The target was the bacterial toxin HigB-1: MRFVIVSKKSLALYTELKGAERYPPGIVDAFFDAIAMIDAIQDDKELLAFRGYHFEKLKGKLKAFHSLRLNKQYRLLVKLLEDGEGKYFEIADIDDYH

The starting binder was a nanobody, numbered sequentially along its chain: DVQLVESGGGLVQAGGSLRLSCAASGFTFSDYLMYWGRQAPGKGREWVSGINAAGDNTAYASSVKGRFTISRDNAKNTLYLQMNNLKPEDTALYYCVKVEFYLSGGGILVGPKYYWGQGTQVTVSS

A model of the two together, with the target as the first chain:
Amino acid sequence: MRFVIVSKKSLALYTELKGAERYPPGIVDAFFDAIAMIDAIQDDKELLAFRGYHFEKLKGKLKAFHSLRLNKQYRLLVKLLEDGEGKYFEIADIDDYH
Amino acid sequence: DVQLVESGGGLVQAGGSLRLSCAASGFTFSDYLMYWGRQAPGKGREWVSGINAAGDNTAYASSVKGRFTISRDNAKNTLYLQMNNLKPEDTALYYCVKVEFYLSGGGILVGPKYYWGQGTQVTVSS
Repeated sequence: MRFVIVSKKSLALYTELKGAERYPPGIVDAFFDAIAMIDAIQDDKELLAFRGYHFEKLKGKLKAFHSLRLNKQYRLLVKLLEDGEGKYFEIADIDDYH
Repeated sequence: DVQLVESGGGLVQAGGSLRLSCAASGFTFSDYLMYWGRQAPGKGREWVSGINAAGDNTAYASSVKGRFTISRDNAKNTLYLQMNNLKPEDTALYYCVKVEFYLSGGGILVGPKYYWGQGTQVTVSS
């Protein structure tokens, strides 16, 4: 599916690999794998088949977001949005949810 | 025309080493982030490692971190992957990848375009 990266930190990580050393082992590869999965799918419901991501809409202060879990401590925050061409993901921050 | 030509693959025993090279032409190599990707038999493509245009930021998949080293020589338009302590699960077709970002107004990334090489086969025997 189409996506846009709106977080300056996530954009710098994705485009320049900047800040990669700040994360524990496996978080950067999980981030790239999650974005590659978003790029490869045709519909957001396909993420539900990949149970390791725990793709879900959040509640409370973050109710505008969905998340994909990267591990026990980190998740990727996204918004599922729609325009005249259909649905797309807005990719925000890697969030420490523990 | 973007051209990416990988070399240095082959058959190696577990615990061995290989160095992959990717000769780039048809674009200003030093302006672009580069990846190594791989595809094992019967599996989808997997991101392995990345290096930024300047060569001063690198990142690795957890399955290869500490064993593989990505580097580039911008003067020679060449991308490298040093693979040490190879394992049978590293058996795959390895691809050099040029990543071309599109930035919308306001500097927001909109889905990059990938240019893939033909790949070089790495086979690790037990």

All structures and binding effects described here were computed, not measured.

## Mutant 1: F101Q and L109Q

Both swaps lay in the binder's CDR3. Phe101 had rested against the target's Tyr14 and Thr15. Leu109 had touched target Ile5, Leu11 and Tyr14, and shared a backbone hydrogen bond with Ile5.

Per the model, the pair probably lowered affinity, and the starting design remained the baseline. No reliable pose emerged. Polar glutamines likely suited this largely hydrophobic patch poorly, though neither swap could be blamed individually.

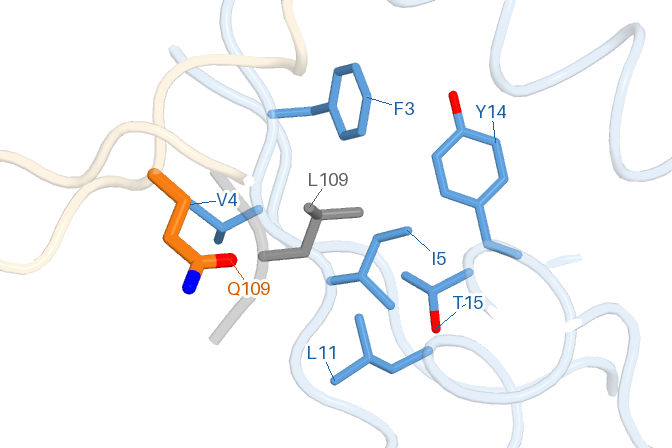
L109Q laid onto the earlier design's pose near target Ile5, Leu11 and Tyr14, with the old side chain gray, the new one orange and target residues blue. Each close-up shows one of several predicted models, with close polar atoms joined by dashes; the text goes by what most predictions agree on, which may be fewer bonds.

## Mutant 2: N57I

Asn57, in the binder's CDR2, had formed a hydrogen bond to the backbone of target Glu16.

N57I was predicted to be an affinity-reducing change and was dropped. The model could not place the mutant with confidence. An isoleucine side chain cannot form hydrogen bonds, so the loss of a polar partner for the target may have mattered.

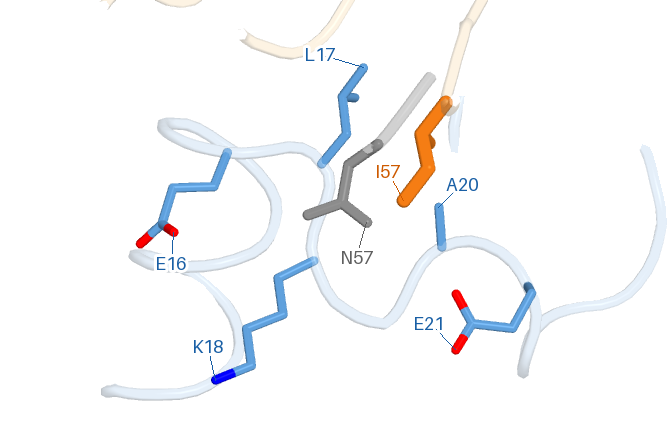
N57I near target Glu16, Leu17 and Lys18.

## Mutant 3: N57W and F101T

These swaps replaced the binder's Asn57, bonded to the backbone of target Glu16, and its Phe101, which lay against target Tyr14 and Thr15.

Relative to the baseline, they made a poorer predicted binder and were discarded. The pose was again uncertain. Tryptophan may have been too bulky for its site, or threonine too small to replace a ring.

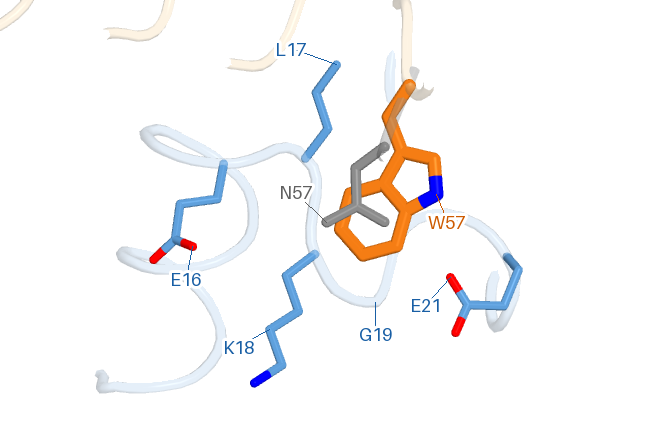
N57W near target Glu16, Leu17 and Lys18.

## Mutant 4: G50F

Gly50, in the binder's CDR2, had only grazed target Leu17.

With G50F, the binder was expected to bind less readily, so glycine stayed. No dependable pose was found. A large ring in place of a hydrogen may have crowded the interface.

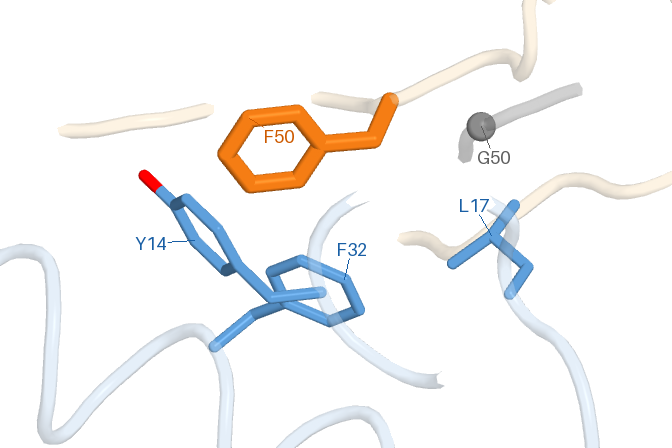
G50F near target Tyr14, Leu17 and Phe32.

## Mutant 5: L33I

Leu33, in the binder's CDR1, had packed against target Thr15 and Leu17.

Carrying L33I, the binder was predicted to be weaker than the baseline, which was retained. Its placement was unresolved. Isoleucine is as large as leucine but branches closer to the backbone, which suggested that shape mattered here as well as hydrophobicity.

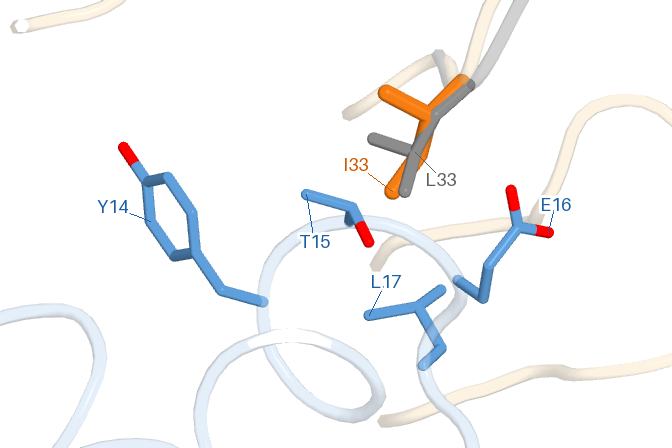
L33I near target Thr15, Glu16 and Leu17.

## Mutant 6: F101Y and P112A

In the binder's CDR3, Phe101 had contacted target Tyr14 and Thr15, and Pro112 had contacted target Phe3 and Tyr14.

Per the model, the pair probably boosted affinity greatly, and this mutant became the baseline. Tyr101 kept the contact with Thr15 and Ala112 the one with Phe3, while both left Tyr14. The binder's Val99 now met target Tyr14 and its Leu33 reached target Glu16, but its Gly111 lost a backbone hydrogen bond to target Phe3.

These shifts did not readily explain so large a gain. Removing the rigid proline may have let the loop resettle, or the new hydroxyl may have suited the polar surroundings of Thr15.

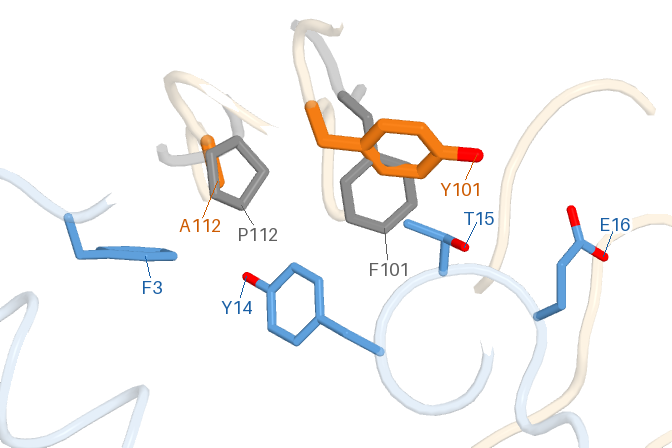
P112A and F101Y near target Phe3, Tyr14 and Thr15.

## Mutant 7: N57R and L103F

In the baseline, the binder's Asn57 bonded to the backbone of target Glu16 and touched target Leu17. Its Leu103, in CDR3, lay against target Leu11.

The combination was predicted to enhance affinity and was carried forward. Arg57 formed a salt bridge with Glu16 and lay along target Leu17 and Lys18, while Phe103 stayed on Leu11. The binder's Tyr101 took over from Val99 against target Tyr14, and its Asn52 drew back from Glu16. Either the charge pairing or broader hydrophobic coverage of Leu11 could have helped.

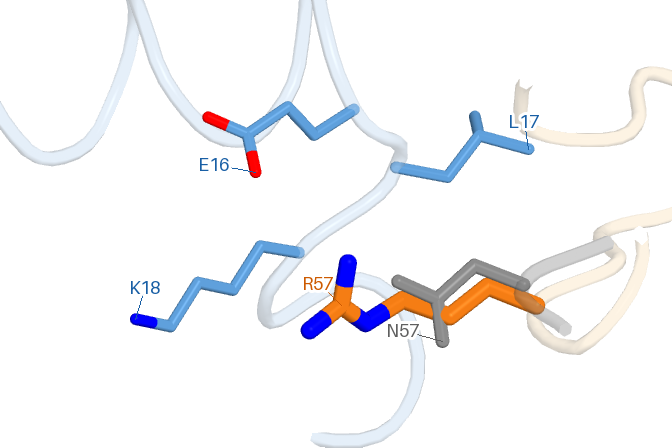
N57R near target Glu16, Leu17 and Lys18.

## Mutant 8: N52H

The binder's Asn52, in CDR2, had made only glancing contact with target Glu16 and Leu17.

Relative to the baseline, N52H made a much poorer predicted binder and was rejected. His52 packed against Glu16 and the binder's Tyr101 gained a hydrogen bond to the backbone of target Tyr14, while its Tyr114 lost touch with target Asp39. The contacts gave no clear reason for so steep a fall.

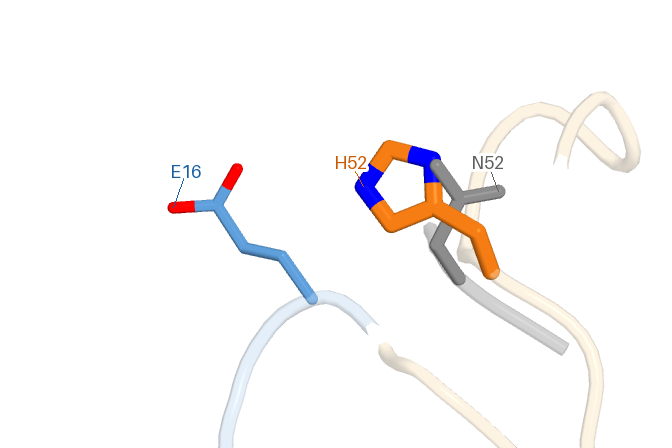
N52H beside target Glu16.

## Mutant 9: Y101F and F103L

These swaps restored the binder's starting residues at both positions. Tyr101 had covered target Tyr14 and Thr15, and Phe103 had covered target Leu11.

The mutant was expected to bind far less readily, and the baseline stood. Phe101 kept the same partners, but Leu103 scarcely reached Leu11, and the binder's Ala112 came away from target Phe3. The hydroxyl at 101, the ring at 103, or both had apparently been useful.

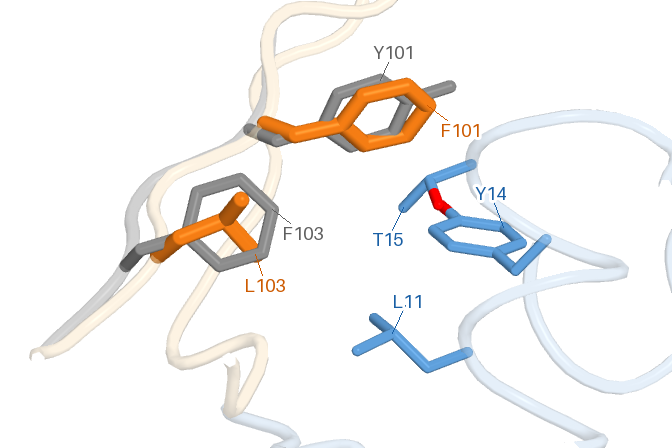
Y101F and F103L near target Leu11, Tyr14 and Thr15.

## Mutant 10: G50L

The binder's Gly50 still lay just within reach of target Leu17.

Carrying G50L, the binder was weaker than the baseline in the prediction, and the swap was dropped. Leu50 packed against target Leu17 and Phe32, and the binder's Asn52 also met Leu17. However, binder Leu33 left target Thr15, binder Ala61 left target Asp29, and binder Trp47 lost its backbone hydrogen bond to target Asp33. As with phenylalanine, added bulk here probably disturbed the surrounding fit.

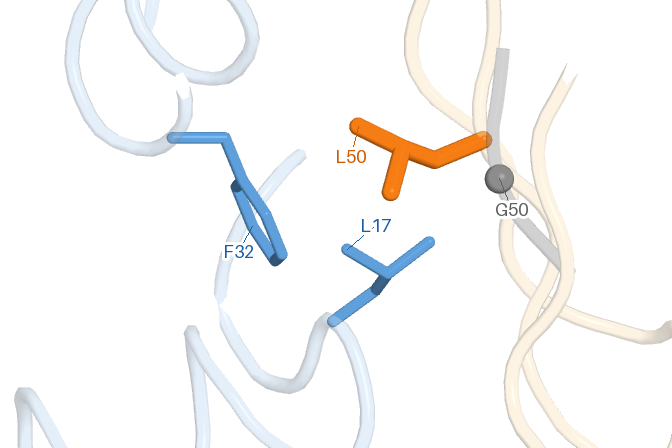
G50L near target Leu17 and Phe32.

## Mutant 11: G111A

Gly111, in the binder's CDR3, had brushed target Phe3.

Per the model, G111A probably left affinity about the same, and it was not adopted. Ala111 was similarly distant from Phe3, and the binder's Leu109 lost its contact with that ring. The methyl group seemed to be tolerated without adding anything useful.

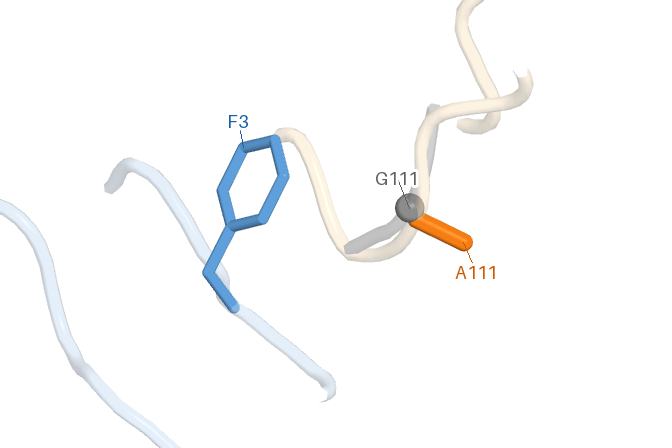
G111A beside target Phe3.

## Mutant 12: I51L and L109A

The binder's Ile51, in CDR2, had hardly contacted target Leu17. Its Leu109 had nestled among target Phe3, Ile5, Leu11 and Tyr14, with a backbone hydrogen bond to Ile5.

This pair was predicted to reduce affinity sharply and was discarded. No trustworthy pose remained. Alanine could not fill the space leucine had occupied between the target's strand and helix, which was the likelier cause, although I51L may have contributed.

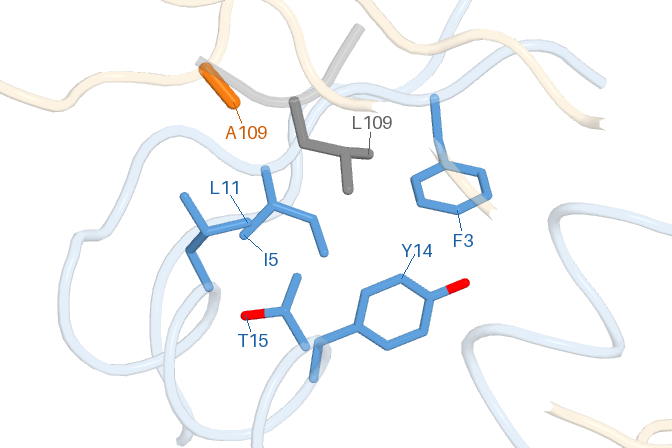
L109A near target Phe3, Ile5, Leu11 and Tyr14.

## Mutant 13: Y101I and Y114I

In the binder's CDR3, Tyr101 had lain on target Tyr14 and Thr15. Tyr114 had formed a hydrogen bond to Tyr14 and touched target Asp39.

Relative to the baseline, the swaps made a far poorer predicted binder and were not kept. Ile101 retained only Thr15 and Ile114 only Asp39, although the binder's Val99 regained contact with Tyr14. Losing both ring packing and a hydrogen bond at target Tyr14 probably explained the decline.

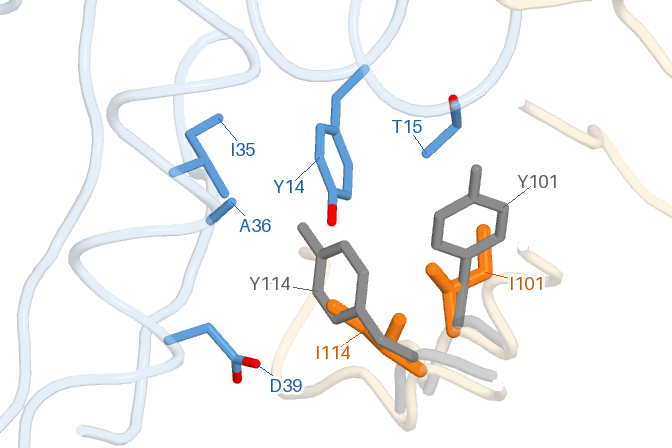
Y114I and Y101I near target Tyr14, Thr15 and Asp39.

## Mutant 14: I51M and R57D

The binder's Ile51 had skimmed target Leu17. Its Arg57 had held the salt bridge to target Glu16 and touched target Leu17 and Lys18.

With both swaps, the binder was expected to bind much as before, and the baseline stayed. Met51 and Asp57 made only faint contact, while the binder's Trp47 gained target Leu17 and its Asn52 gained target Glu16. Since even a charge reversal was tolerated in this pair, the salt bridge was probably dispensable, or its loss was offset.

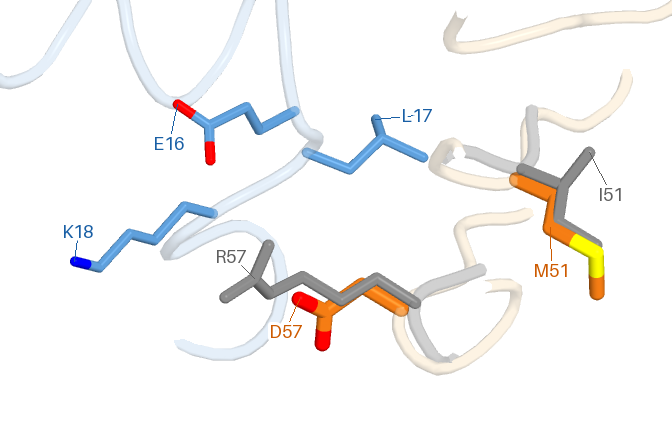
R57D and I51M near target Glu16, Leu17 and Lys18.

## Mutant 15: Y101W

The binder's Tyr101 had rested on target Tyr14 and Thr15.

Carrying Y101W, the binder was predicted to be about as strong as the baseline, so tyrosine stayed. Trp101 kept both partners, and the binder's Asn52 moved onto target Glu16. Tryptophan, like tyrosine, is aromatic and can donate a hydrogen bond, which may explain why either served.

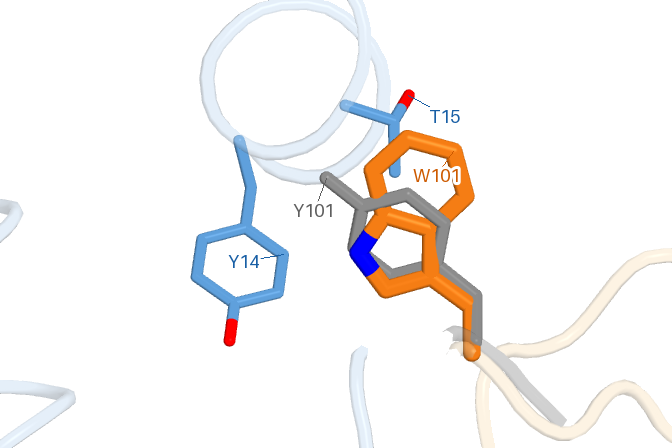
Y101W near target Tyr14 and Thr15.

## Mutant 16: V99I

Val99, in the binder's CDR3, had sat at the margin of contact with target Tyr14.

Per the model, V99I probably boosted affinity, and it was kept. Ile99 packed against Tyr14, its extra carbon apparently closing a small gap. Elsewhere, binder Asn52, Ala59 and Lys65 gained contacts with target Glu16, Val28 and Pro25, respectively.

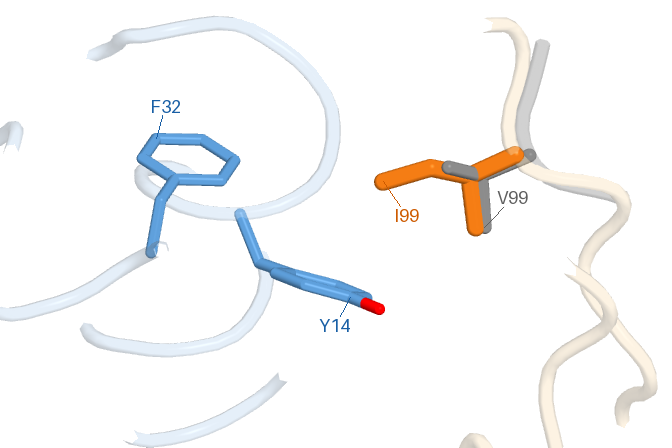
V99I near target Tyr14 and Phe32.

## What the target wanted

The best design carried N57R, V99I, F101Y, L103F and P112A. It had a confidently modelled interface and was predicted to bind far better than the starting nanobody.

Its sequence was: DVQLVESGGGLVQAGGSLRLSCAASGFTFSDYLMYWGRQAPGKGREWVSGINAAGDRTAYASSVKGRFTISRDNAKNTLYLQMNNLKPEDTALYYCVKIEYYFSGGGILVGAKYYWGQGTQVTVSS

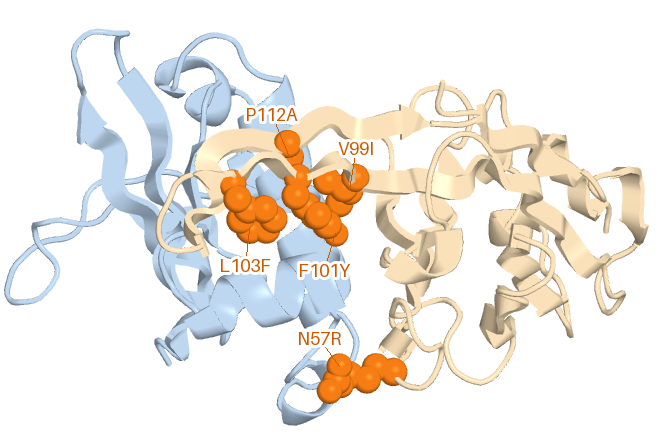
The final complex, with the target pale blue, the binder pale orange and side chains that differ from the start as orange spheres.

The predictions favored a CDR3 that enclosed target Tyr14 and covered the nearby Phe3, Ile5 and Leu11. On the binder, that meant isoleucine at 99, tyrosine or tryptophan at 101, leucine at 109 and a hydrogen-bonding tyrosine at 114. Phenylalanine at 103 and alanine at 112 also belonged to this arrangement. The evidence for 103, 109, 112 and 114 came only from paired swaps.

Around target Glu16 and Leu17, the model favored binder Leu33, Gly50, Asn52 and a polar residue at 57. A salt bridge there appeared optional, and the final pose lacked it. The binder's framework residue Trp47 extended the interface to target Asp29, Phe32 and Asp33.

The predictions argued against bulk at binder position 50, histidine at 52 and isoleucine at 33 or 57. Less directly, they also disfavored giving up the aromatic rings at 101, 103 and 114, or making 109 small or polar.